Biochemist: How does the starting design, a 72-residue minibinder, sit on its target, a TatD family hydrolase from Gammaproteobacteria?

Target: MQRRVFSEAVRKCHDVGGRAMSIHSRQAVPDVLATLKAFPSHGIPILHWFTGSVTELRDASAQGCWFSIGPAALNSAAGKALATKLPKDKVVPESDGPFAQFDNRTVMPWDFNITVRLLGKAWSMPENDVKLQLLSNTKTLLGQIGGNRIALNF

Starting binder: MSLIQEIKELIENGELVSLDIDGPPGAEHLYSKFDVFIAAYALLQGGPTEEEREEFFEVLEDLKELAERRAQ

A model of the two together, with the target as the first chain:
């Protein structure tokens, strides 16, 4: 039932020539990827709070998916291990604020330094280099979504 | 128009969509689309001003109302 609703939504994105899609999946990453392949003009898929297997991560990455990740996802041992495998040029920050927590406090979108620090450890990179990577990724993503509608001059 | 309002409009106009394969999106899914771009803004600018933080919360309330109407 819900899989058919998801497939219809992706088809509509394809039919209009593509949209940016923030996609959440708890345990259905293979179905998400199959649906995206069936509708190749779907646009730009961003896998929100990815919690799949390493194999699923590799498949999603090979298919060109983006990933959004925040402090809550990076706080677990599994999330830290998965982060080492993320395609560094396809990662953007997120917080899930005001709903997500880190160290028993609510995280907000402006708490990006937490994500930068945690990715620095996962990627064995200085924090300034992580910041530049995320900034470059974000500018690329925003440019692909529709630069005329967003003020890209930060 | 502020960047926060531009992002809100992209969500309202369907340019940024939220999809959950396990069910229809609720208010928190509209927030997650908004969150990604506000996190990007904060990363570039070193954090929002107090006025921008207030605007963020106002937009969150508007998106909550929108999600409730769509759930009708």

Structural biologist: All structures and outcomes here are computed predictions, not measurements. The binder's strand, around V17 and L19, pairs through backbone hydrogen bonds with target A20, S22 and H24. Its second helix runs past the target's E94 to D96 loop toward target F112 and L135. Its third helix covers target M108 to W110, and its first lies by the target's C-terminal end.

Biochemist: Taking that as the incumbent, the best design so far, what does G23Y/L43I do?

Structural biologist: Predicted binding is about the same, so the incumbent stays. The loop tyrosine reaches target R26. In helix 2, isoleucine keeps leucine's contact with target F112 and trades K131 for P93 and L134, suggesting that a similarly sized hydrophobic residue can serve here.

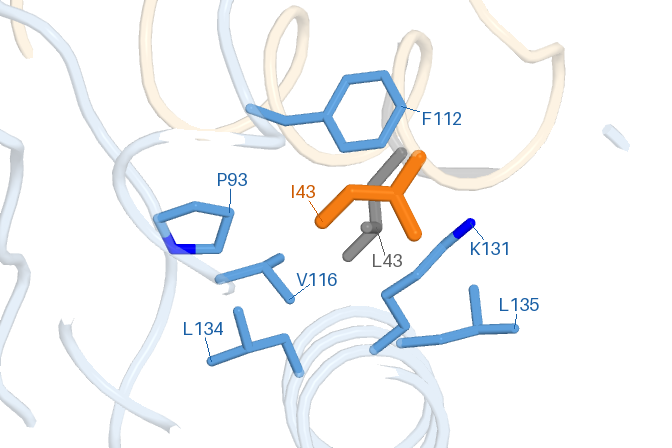
Binder L43I by target P93, F112, K131 and L134, with the old side chain gray, the new one orange and target residues blue. Only one of the repeated predictions is pictured each time, with dashes for its possible hydrogen bonds; the text goes by what most predictions agree on, which may be fewer bonds.

Biochemist: What about D35E?

Structural biologist: It ranks about level and is not kept. This helix 2 aspartate hydrogen-bonds to target S95 and the backbone of S95 and D96. Glutamate preserves those bonds and adds the G97 backbone, so the target loop seems to accept a carboxylate of either length.

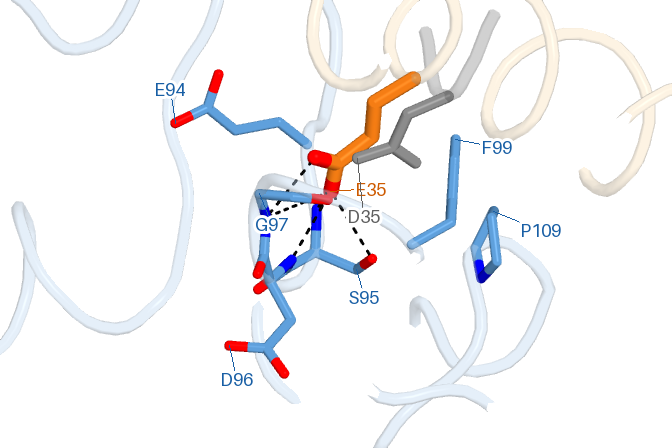
Binder D35E beside target E94, S95, D96 and G97.

Biochemist: And L44E?

Structural biologist: The prediction is essentially unchanged, and leucine stays. Glutamate at this helix 2 position still meets target L135, but exchanges contact with F154 for a salt bridge to K139. The charge pair may offset the lost hydrophobic contact.

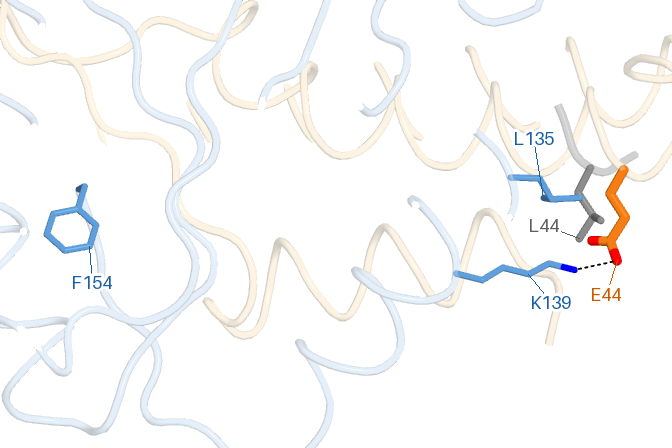
Binder L44E with target L135, K139 and F154.

Biochemist: How does L19S/A42I fare?

Structural biologist: It roughly ties in silico, so neither substitution carries forward. On the strand, serine loses target A9, M21 and I23 but retains F6 and the backbone pairing. In helix 2, isoleucine meets target W110 and F112, as alanine does. The effects could be small or could cancel.

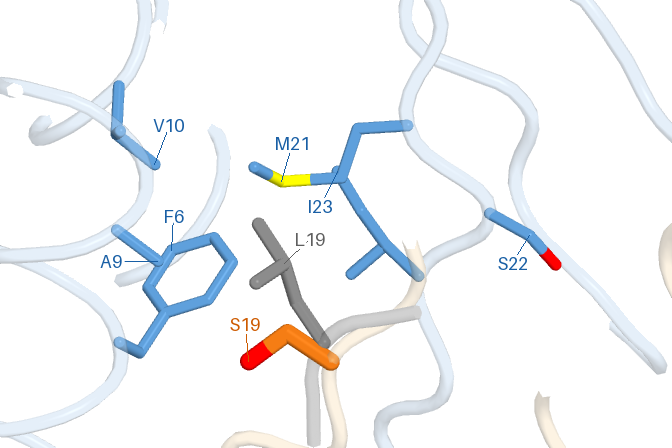
Binder L19S among target F6, A9, M21 and I23.

Biochemist: What happens with L3T/A39V?

Structural biologist: Predicted binding is far stronger, and this variant becomes the incumbent. Threonine in helix 1 gives up target F154 and only grazes L152. Valine in helix 2 keeps target P93 and P109 and adds E94. It plausibly fills space that alanine leaves empty, though neither substitution is tested alone.

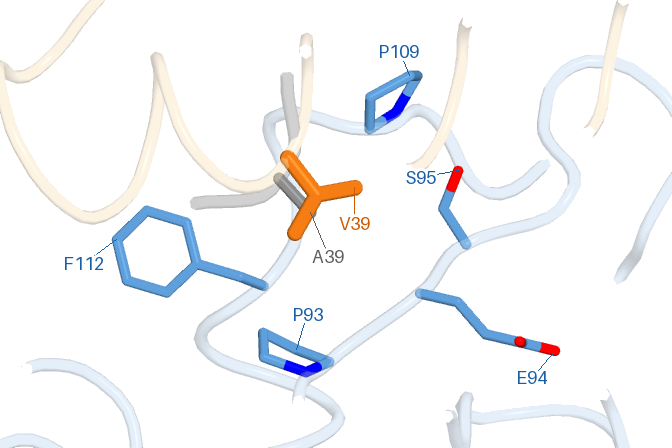
Binder A39V against target P93, E94 and P109.

Biochemist: On that background, L16F/D35Q?

Structural biologist: It ranks far worse and is dropped. The strand's phenylalanine keeps target A20 and swaps M21 for S22 and I46. Glutamine loses aspartate's hydrogen bonds to target S95 and D96. Since glutamate keeps them, that loop may prefer a carboxylate to a neutral amide, but the phenylalanine could share the blame.

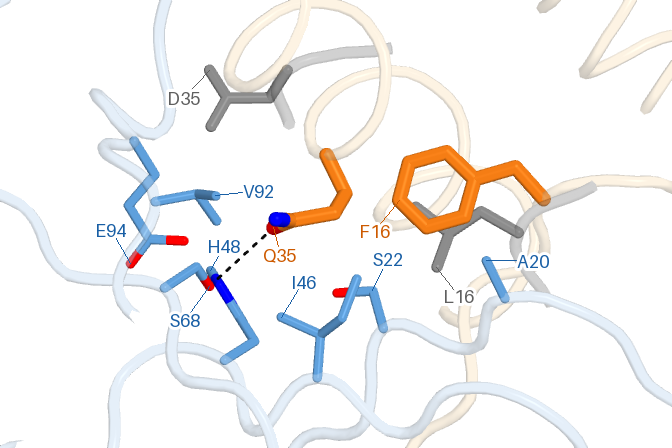
Binder L16F/D35Q near target A20, S22, I46 and E94, with the old binder laid onto the new pose.

Biochemist: What does Y31N do?

Structural biologist: It makes a far poorer predicted binder, so tyrosine remains. Both residues touch target F99 from helix 2, and the contacts alone hardly explain the drop. A small polar amide probably offers that phenylalanine less surface than an aromatic ring does.

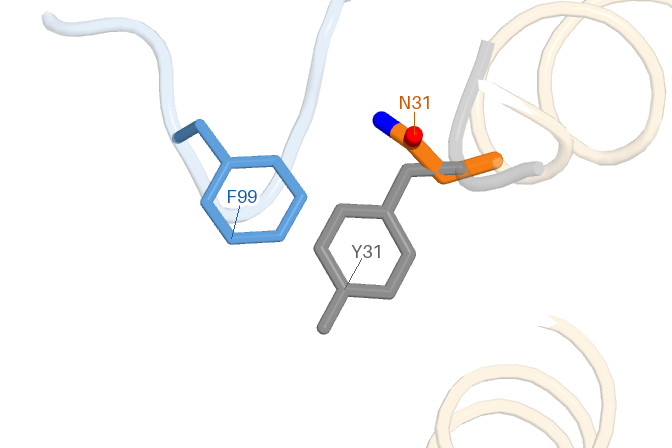
Binder Y31N next to target F99.

Biochemist: And L43A/F56V?

Structural biologist: This variant underperforms badly in silico and is set aside. Alanine retains target F112 but loses P93, K131, L134 and L135. Valine in helix 3 retains target W110 but loses P98, M108 and P109. The binder also shifts on the target, perhaps because two hydrophobic anchors shrink at once.

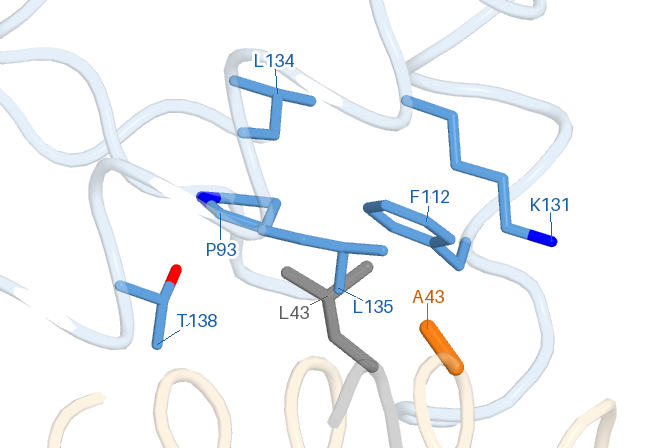
Binder L43A amid target P93, F112, K131, L134 and L135.

Biochemist: Where does V36E/A42F land?

Structural biologist: It comes out ahead in the prediction and takes over as incumbent. Both positions are in helix 2. Valine has no consistent target partner in the preceding incumbent, whereas glutamate hydrogen-bonds to target S22, H48 and S68. Phenylalanine adds target P109 to W110 and F112. A carboxylate among polar groups and a ring among rings both look suitable, but their contributions can't be separated.

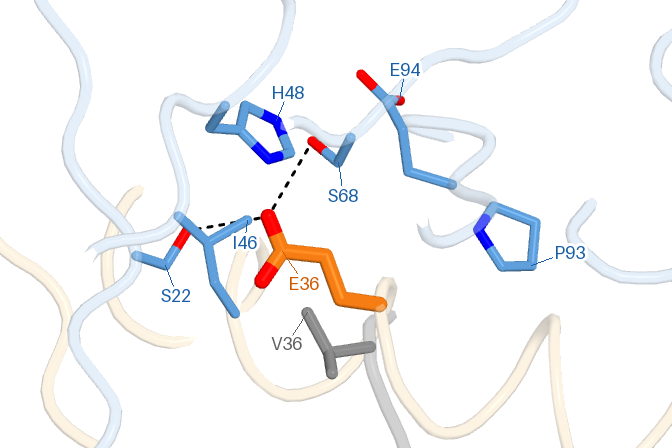
Binder V36E with target S22, H48 and S68.

Biochemist: How about E6I/F56L?

Structural biologist: Predicted binding is much weaker, and the incumbent holds. Binder position 6, in helix 1, only skims the target either way. Leucine still meets target P109 and W110, while binder F37 loses target T138, L141 and L142. Leucine may cover the proline and tryptophan less well than a flat ring, though the cause isn't isolated.

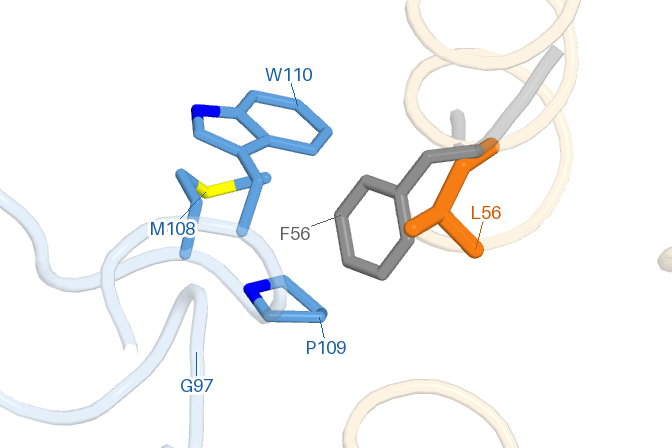
Binder F56L beside target M108, P109 and W110.

Biochemist: What of I21Y/D35E?

Structural biologist: It ranks worse and is not adopted. The loop tyrosine keeps isoleucine's neighbours, including target F6, A28 and V32, and adds hydrogen bonds to R3 and D31. Glutamate reproduces aspartate's contacts. Because D35E alone is neutral in the starting design, suspicion falls on tyrosine's bulk, but the contacts show no clear penalty.

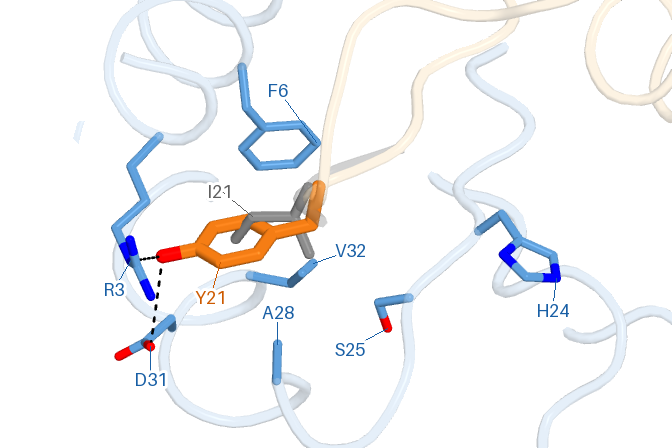
Binder I21Y among target R3, F6, A28, D31 and V32.

Biochemist: And S18A?

Structural biologist: That is a better predicted binder, and the new incumbent. Either side chain on the strand merely brushes target S22, so the benefit may be indirect. Binder E15 gains a backbone hydrogen bond with target A20, and binder S32 gains a hydrogen bond to target D96.

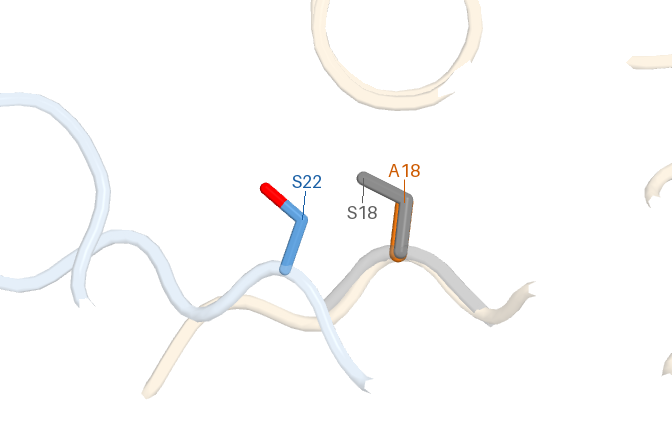
Binder S18A near target S22.

Biochemist: What does G14A give?

Structural biologist: It falls far behind in the prediction, so glycine stays. The loop's backbone bond to target R19 survives, but neighbouring binder E15 loses its salt bridge to R19 and its pairing with target A20. Glycine may permit a turn geometry that alanine strains.

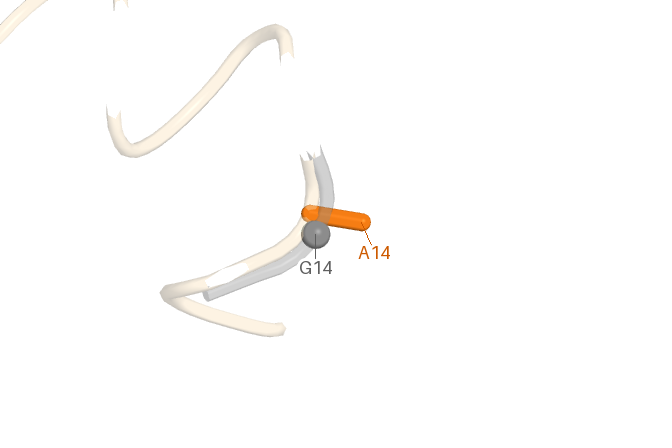
Binder G14A, with no target residue close enough to be drawn.

Biochemist: And its neighbour, with E15Q?

Structural biologist: The ranking hardly moves, and the incumbent remains. Glutamine gives up the salt bridge to target R19, keeps the backbone pairing with A20 and hydrogen-bonds to the backbone of target I145. The charge itself therefore seems dispensable.

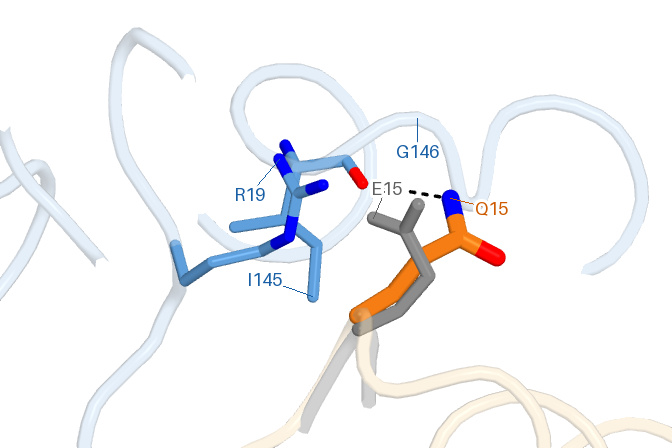
Binder E15Q with target R19, I145 and G146.

Biochemist: How does P48M compare?

Structural biologist: It underperforms by a wide margin in silico and is discarded. Both residues touch target W110 from the loop between helices 2 and 3, so that contact doesn't explain it. Proline's rigid ring may help position those helices in a way flexible methionine cannot.

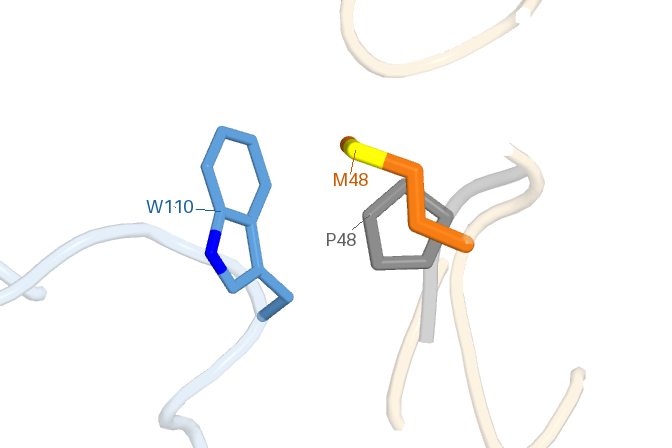
Binder P48M against target W110.

Biochemist: What about D20L/F56M?

Structural biologist: Predicted binding is far weaker, and neither is kept. Leucine on the strand touches target H24, as aspartate does. Methionine keeps target P109 and W110 but loses P98 and M108. Every variant replacing binder F56 drops sharply, which suggests the ring matters, although each carries a second substitution.

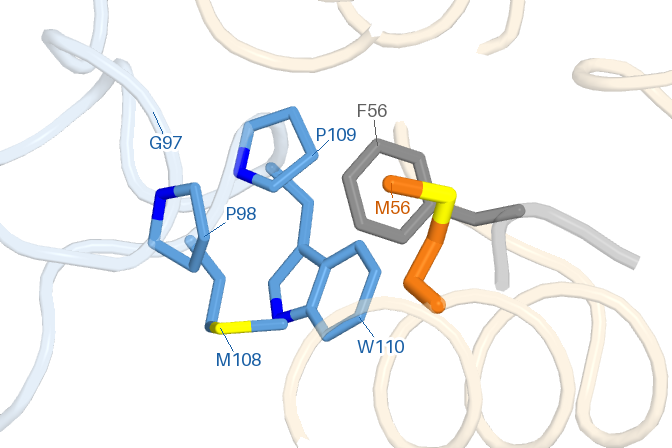
Binder F56M by target P98, M108, P109 and W110.

Biochemist: And K33A?

Structural biologist: It outperforms the incumbent in silico and replaces it. Lysine in helix 2 lies against target A20 and S22, while alanine scarcely reaches S22. Binder T3 gains a hydrogen bond to target N153, and binder E6 and I7 meet target I150, though binder E15 loses its salt bridge. Removing a long, charged side chain may ease crowding beside the paired strands.

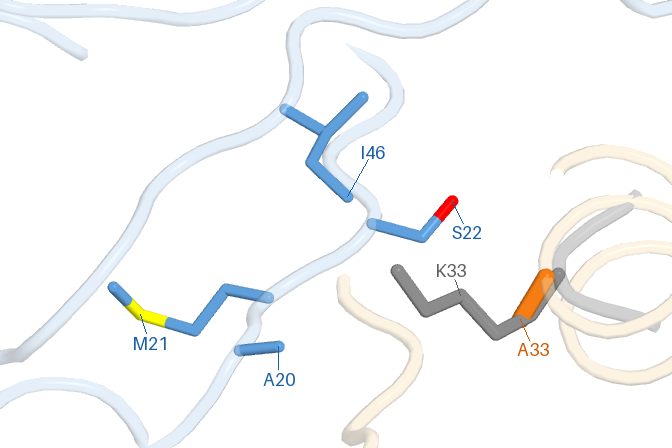
Binder K33A beside target A20, M21, S22 and I46.

Biochemist: Which design ranks best overall?

Structural biologist: The one carrying L3T/S18A/K33A/V36E/A39V/A42F. It ranks far better than the start, and its interface is predicted with confidence.

Its sequence is: MSTIQEIKELIENGELVALDIDGPPGAEHLYSAFDEFIVAYFLLQGGPTEEEREEFFEVLEDLKELAERRAQ

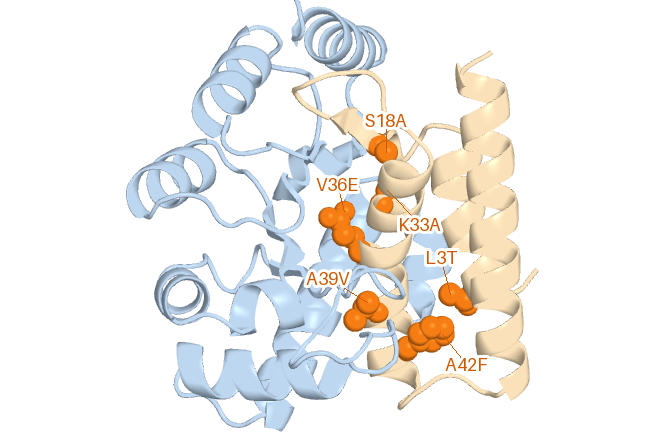
The whole final complex, with the target pale blue, the binder pale orange and side chains that differ from the start as orange spheres.

Biochemist: So what does this target want from a binder?

Structural biologist: The predictions favor a strand paired with target A20 to H24, with binder L19 and I21 against target F6, and a second helix that matches both polar and hydrophobic patches. That means a carboxylate at binder 35 for the target's S95 and D96, and glutamate at 36 for target S22, H48 and S68. The best-ranked helix also places valine at 39 by target P93, phenylalanine at 42 by target W110 and F112, and a leucine-sized residue at 43. Aromatic rings are favored at binder 31, against target F99, and at 56, against target P109 and W110. Support for positions 36, 39, 42, 43 and 56 comes only from paired substitutions.

The predictions also favor alanine at binder 18 and 33, and keeping G14 and P48 in the loops. They argue against asparagine at 31 and, less certainly, against a neutral amide at 35, tyrosine at 21 or smaller side chains at 43 and 56. Salt bridges from binder 15 or 44 bring no evident predicted advantage.